User: The target is a rhodanese-like domain-containing protein from Saprospirales: MERGKNKPPQSCAPRRWDMLKQQLNNLSPEAFREKLQGGGLLLDVRRPEEFAQGHLPGAINIDYLSFDLWEQLRALPRDKPILVYCQTERRALRVCMLLQNGGFPEVHNLDLGLNAWLKTFGRLAGS

The starting binder is a nanobody: QVQLVESGGGLVQPGRSLRLSCAASGYNIEYGIVAWYRQAPGKQRELVASILGDDTAQYADSVKGRFTISRDNGKNTVYLQMNSLKPEDTAVYYCNVLPQDYWGQGTQVTVSS

A model of the two together, with the target as the first chain:
């Protein structure tokens, strides 16, 4: 019996994360920035504490862990792209899936999150 | 095409336990938010607990420490373990899934001496 030893301590097996990503529109930091420049809504799904310490300019914050997560998400505009990120990818992937299944027609994930953004551009873009 | 079937309700004495199940079909519980609500006679429906795809769980203050929400992805089923039941927990318990906003038929929980 393999009691948790070979199962990732995370909420999702590696293969399930790959399957989730395949259903989503994942953008490199460069492509994400281009899409943002085209007028999309920028959504940071990290904790408010993380957001307050530094976030992409123009982002709104909806905490993935909030009790009313879907109530806040469903109120977002449907007539513009929703550009979603978190620190890495996990929270953002879940939010993107909720939005797509909730009828939002254009949702983009920042592939590998704010960490990939920082690796690519060196710092958060200026406000 | 989404179907949610609640089960496990019943009549129990205060202090006892029940385990509710919400078996889903046509909906992948891993990709959404699954919640338990309850409605007592003459009251508004209230959120009891919710679970996200990464097993993050949240609870109403009135049930914290007594109730536990969990899921089994292989059975596409979400559970509500209800310990230390009180008369005020008497209600019809409903399973809800988001963002599709489907509801099950409900299962009655009655806690009475």

Where do they meet?

Expert: The site spans target helices and a loop running from Tyr64 to Phe67. It offers two positive side chains, Arg16 and Arg94, and nonpolar surface including Leu20, Phe67, Trp70, Met97 and Leu98. All structures and binding effects here are computed, not measured. Numbering is sequential along each chain and follows no antibody scheme.

User: The first trial is E30D, in the binder's CDR1. Glu30 lies against target Arg16, forms salt bridges with both arginines and has a backbone hydrogen bond to Arg94. What happens?

Expert: The predicted effect is positive, and this becomes the incumbent, the best design so far. Asp30 keeps both bridges and the hydrogen bond. Binder Tyr31 now rests against target Gln23, and binder Arg71 no longer sits near target Arg94, which may ease repulsion.

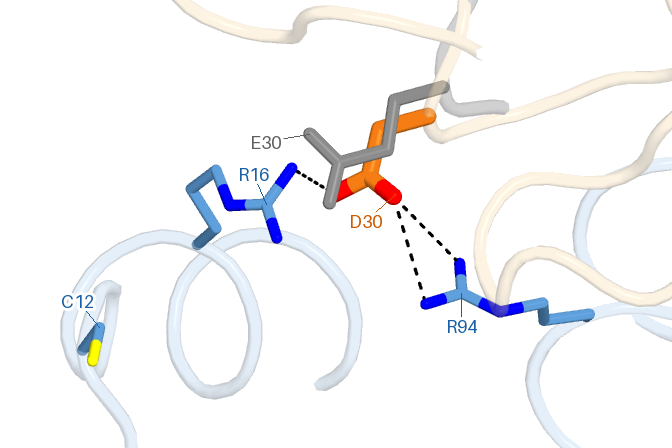
E30D near target Arg16 and Arg94, with the old side chain gray, the new one orange and target residues blue. These views use one predicted model apiece and draw its polar contacts as dashes; the text follows the consensus of the predictions, so the two can differ.

User: What about D30P with L98F? Asp30 pairs with the target arginines, and binder Leu98, in CDR3, touches target Trp70.

Expert: This variant is far less likely to bind, by the model, and is dropped. No reliable pose emerges, and neither edit can be singled out.

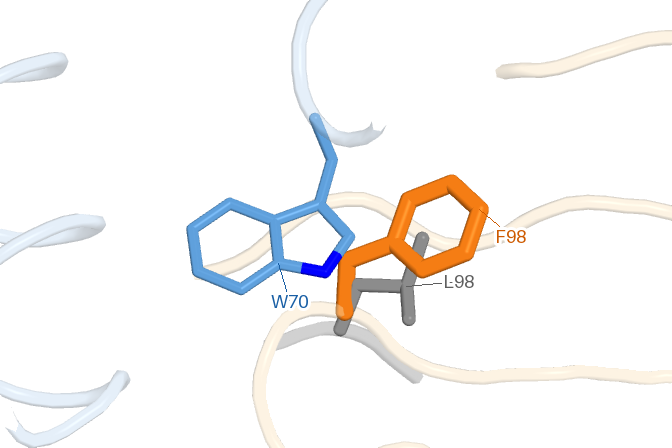
L98F beside target Trp70.

User: And L98G alone, removing the side chain that meets target Trp70?

Expert: It is expected to be a much weaker binder, so the incumbent stays. Gly98 makes no lasting contact, and binder Tyr31 loses hold of target Gln23. New contacts elsewhere with target Trp70 and Phe67 apparently cannot compensate.

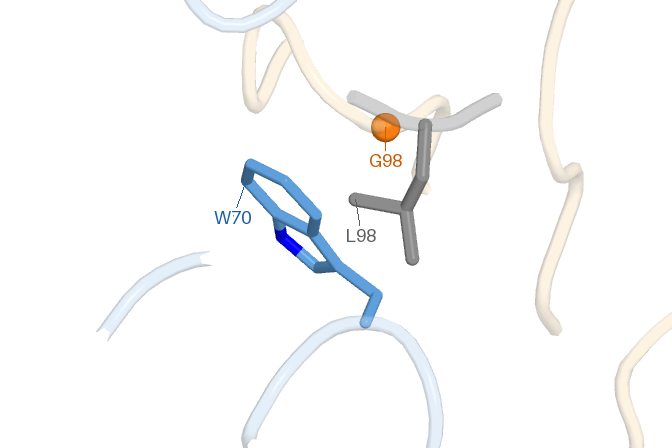
L98G beside target Trp70.

User: How does Q58R with L98Q fare? Gln58, in CDR2, hydrogen-bonds to the target's Leu65 backbone and touches its Phe67, while binder Leu98 meets Trp70.

Expert: The predicted effect is about neutral, and neither edit is kept. Arg58 retains both interactions and adds packing against Leu65, while Gln98 still reaches Trp70. Preserved contacts may explain the tolerance.

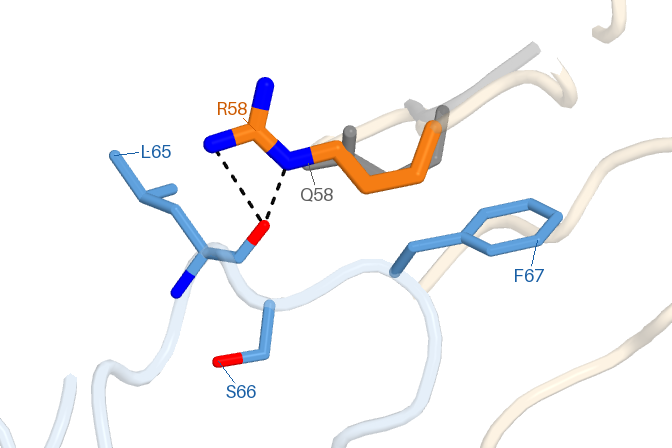
Q58R beside target Leu65, Ser66 and Phe67.

User: Binder Tyr31 sits against target Leu20, Gln23 and Met97, and hydrogen-bonds to Gln23. What does Y31F do?

Expert: Binding becomes less likely, by the model, so tyrosine stays. Phe31 keeps Leu20 and Met97 but loses Gln23, suggesting that the hydroxyl's hydrogen bond matters.

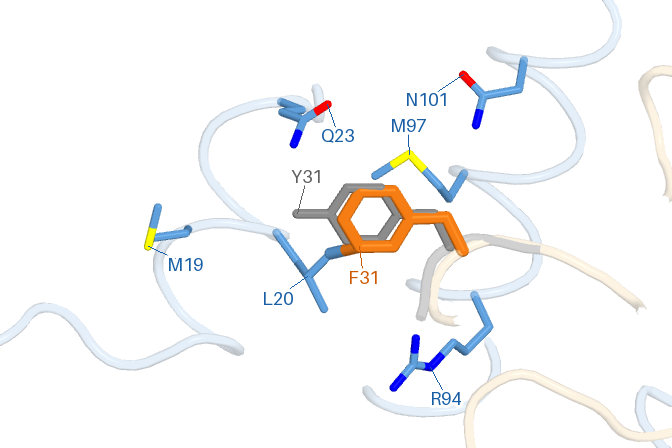
Y31F among target Leu20, Gln23 and Met97.

User: Pro99, in CDR3, nestles against target Trp70, Leu98, Asn101 and Gly102. What about P99V?

Expert: The predicted effect is strongly negative, and proline stays. The variant cannot be placed with confidence. Proline's compact ring may both fit this surface and shape the loop.

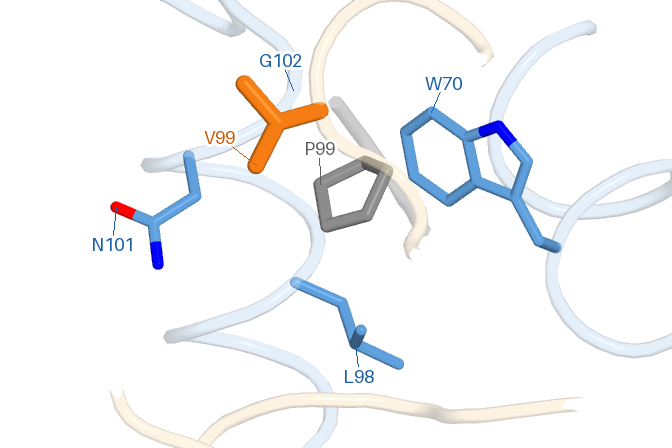
P99V laid onto the earlier design's pose, near target Trp70, Leu98, Asn101 and Gly102.

User: What if L98N replaces the leucine against target Trp70?

Expert: It is about as likely to bind, by the model, and the incumbent stands. Asn98 still touches Trp70, now joined by binder Ile33, so a polar side chain seems acceptable here.

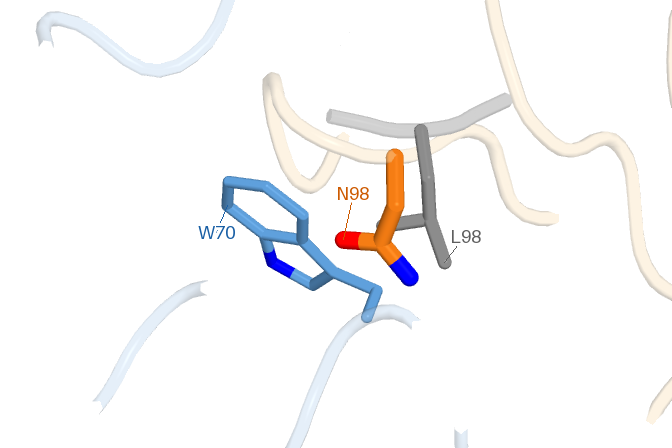
L98N beside target Trp70.

User: And P99Q, changing the proline beside target Trp70 and Asn101?

Expert: This is expected to be a far weaker binder and is discarded. It has no dependable pose either, consistent with a need for the ring.

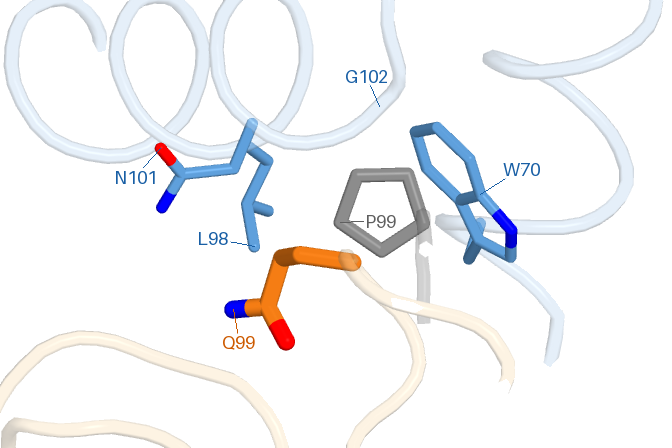
P99Q near target Trp70, Leu98, Asn101 and Gly102.

User: Ile33, in CDR1, contacts target Leu98. How does I33F do?

Expert: By the model, it is much less likely to bind, so Ile33 remains. No trustworthy pose results; perhaps the aromatic ring is too bulky.

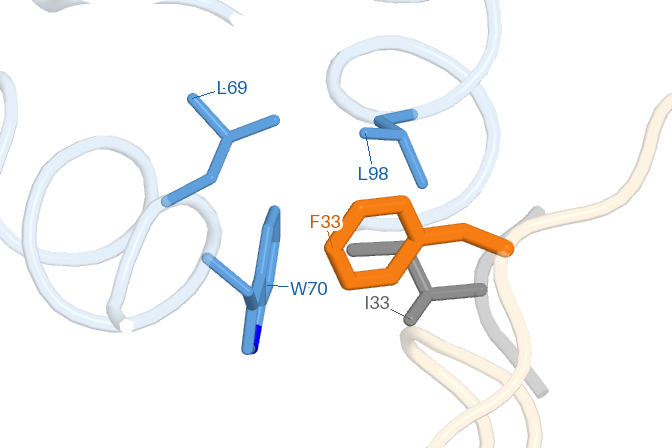
I33F near target Leu69, Trp70 and Leu98.

User: L98I swaps the leucine on target Trp70 for its isomer. What follows?

Expert: A large negative effect is predicted, and the edit is dropped. Ile98 still touches Trp70, so the contacts do not explain this. Branching next to the backbone might suit the loop poorly.

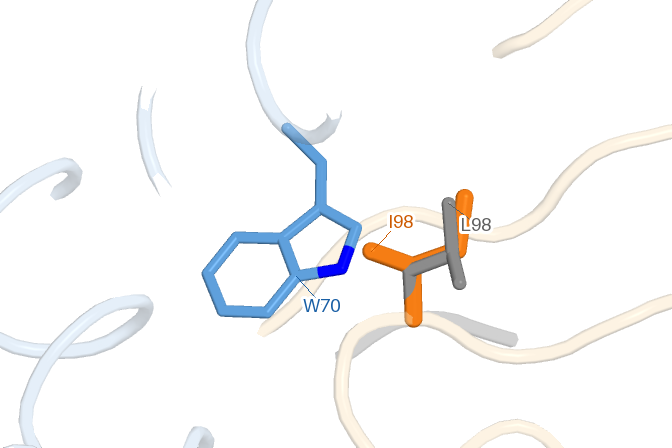
L98I beside target Trp70.

User: Gly32, in CDR1, only grazes target Leu98. What about G32Q?

Expert: The variant is expected to be a much weaker binder, and glycine stays. Gln32 merely brushes target Leu98 and Asn101, while binder Asp30 loses both bonds to target Arg94 and binder Tyr31 loses its hydrogen bond. The added side chain probably displaces its neighbors.

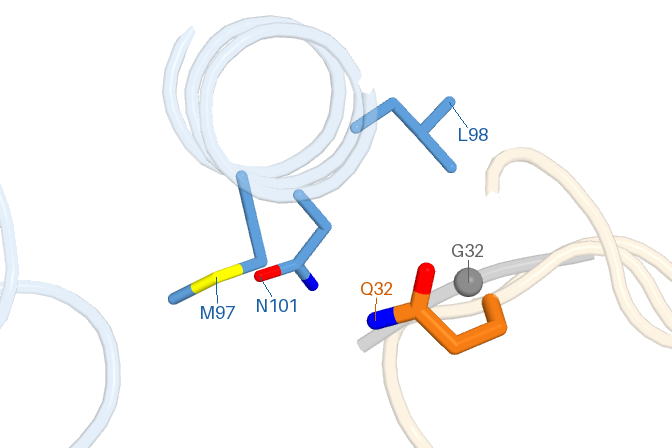
G32Q near target Met97, Leu98 and Asn101.

User: What of Q58V with L98K? The old residues meet target Leu65 and Phe67, and target Trp70, respectively.

Expert: This is expected to be a stronger binder, and both edits join Asp30 in the incumbent. Val58 loses the backbone hydrogen bond but lies against Leu65 and Phe67, while Lys98 rests on Trp70. Valine plausibly suits that nonpolar patch, and lysine an aromatic face, but their contributions cannot be separated.

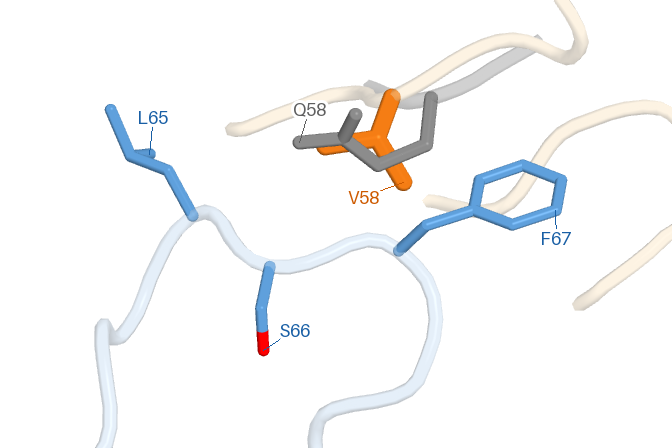
Q58V beside target Leu65, Ser66 and Phe67.

User: Binder Asp30 now touches target Arg16 and still bridges both arginines. What does D30N do?

Expert: Its predicted effect is negative, so it is not kept. Asn30 retains only the backbone hydrogen bond to target Arg94. It seems to give up the charge pairing with nothing in return.

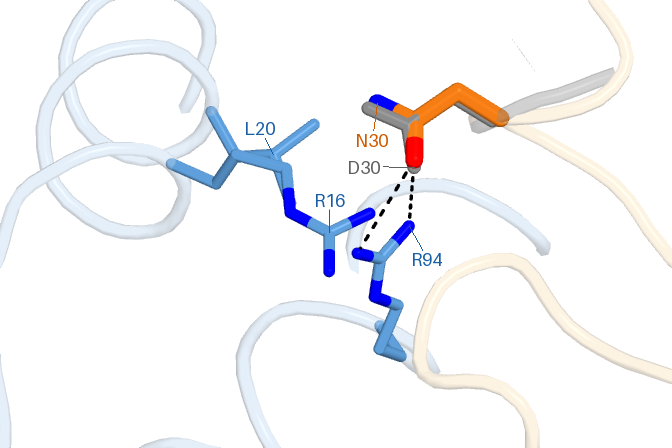
D30N near target Arg16, Leu20 and Arg94.

User: And D54L with Y59L, in CDR2? Asp54 touches and hydrogen-bonds to target Tyr64, while Tyr59 hardly reaches target Phe67.

Expert: The variant is less likely to bind, by the model, and the incumbent holds. Both leucines make only marginal contact. Losing Asp54's interactions may outweigh new ones from binder Leu52 and Thr56, though Y59L could also contribute.

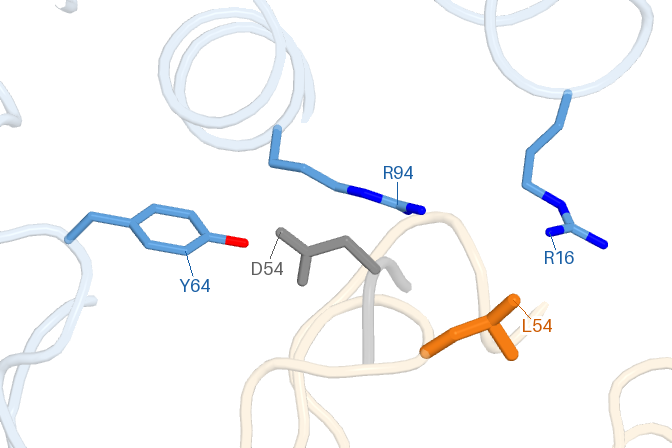
D54L near target Arg16, Tyr64 and Arg94.

User: Binder Lys98 rests on target Trp70. How does K98Y fare?

Expert: A far weaker binder is expected, so lysine stays. The pose is uncertain, as with the earlier variant carrying Phe98, hinting that an aromatic ring fits poorly here.

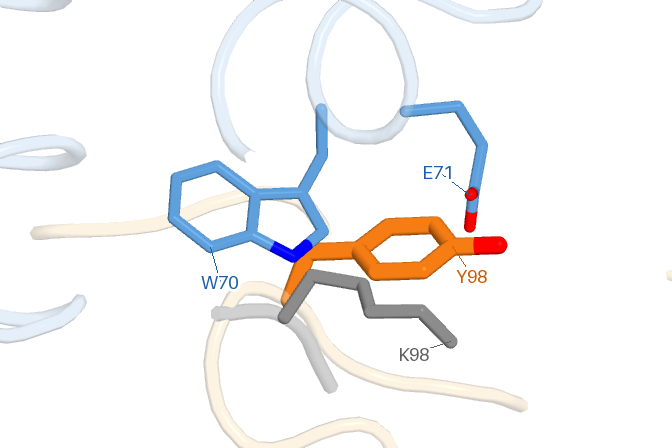
K98Y near target Trp70 and Glu71.

User: I33V trims the side chain touching target Leu98. What happens?

Expert: The predicted effect is sharply negative, and Ile33 is retained. Val33 still meets Leu98, so the contacts offer no explanation. With phenylalanine also disfavored, a precise fit seems necessary.

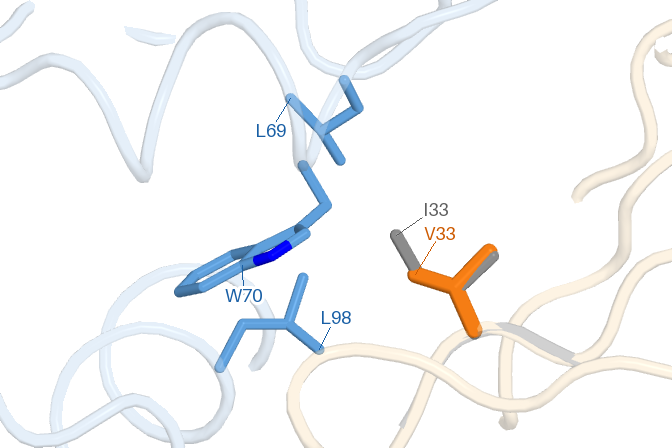
I33V near target Leu69, Trp70 and Leu98.

User: What about D30Y, replacing the aspartate that bridges target Arg16 and Arg94?

Expert: It is more likely to bind, by the model, and becomes the incumbent. Tyr30 lies against target Arg16, Leu20 and Arg94, keeps the backbone hydrogen bond and adds another hydrogen bond to Arg94. Broader packing and that bond apparently more than replace the salt bridges.

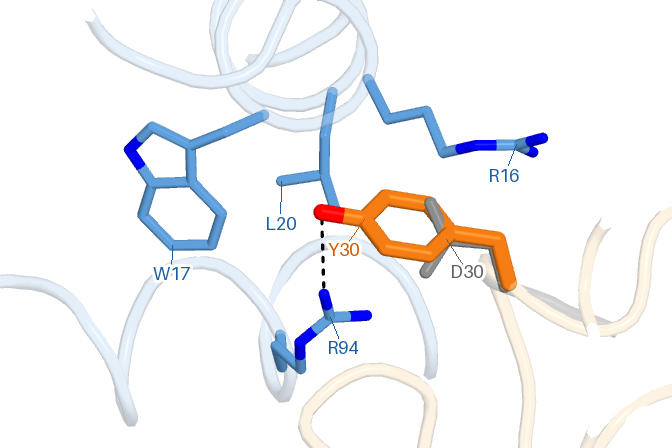
D30Y among target Arg16, Trp17, Leu20 and Arg94.

User: And Y30Q with G53D? Tyr30 has those contacts, while Gly53, in CDR2, just skims target Arg94.

Expert: Binding is far less likely, by the model, and both edits are dropped. Without a credible pose, lost aromatic packing and crowding at position 53 both remain possible causes.

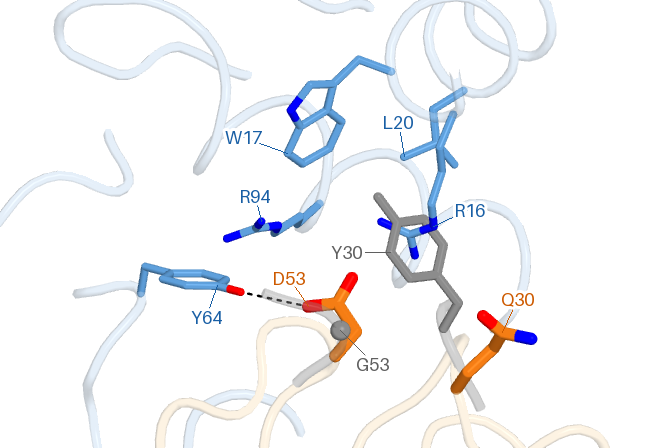
Y30Q and G53D near target Arg16, Leu20, Tyr64 and Arg94.

User: Which design is best overall?

Expert: The one carrying E30Y, Q58V and L98K: QVQLVESGGGLVQPGRSLRLSCAASGYNIYYGIVAWYRQAPGKQRELVASILGDDTAVYADSVKGRFTISRDNGKNTVYLQMNSLKPEDTAVYYCNVKPQDYWGQGTQVTVSS

It is expected to be a much stronger binder than the start, and its interface is predicted with confidence.

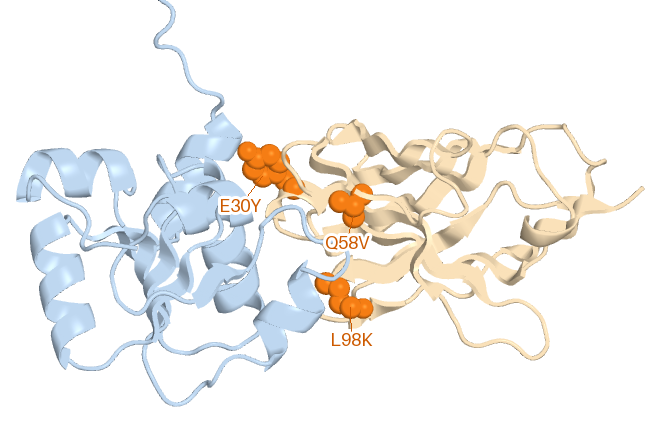
The final complex, with the target pale blue, the binder pale orange and side chains that differ from the start as orange spheres.

User: What does this target want from a binder?

Expert: In CDR1, the predictions favor Tyr30 spread across the target's arginines and Leu20, with aspartate the runner-up. They also favor Tyr31 with its hydroxyl for target Gln23, glycine at 32, and isoleucine at 33 against target Leu98.

In CDR2, the favored design surrounds target Tyr64 with Leu52, Thr56 and a hydrogen-bonding Asp54. Val58 joins framework Leu47 and Ala60 in a nonpolar cover for target Phe67.

In CDR3, the predictions favor Pro99 and a nonaromatic side chain at 98 that reaches target Trp70 without branching next to the backbone. Lysine fits, though its predicted benefit appears only together with Val58.

They argue against glycine, isoleucine or aromatic rings at binder position 98, resizing Ile33, adding bulk at Gly32, replacing Pro99, and removing the charge at 30 without adding packing.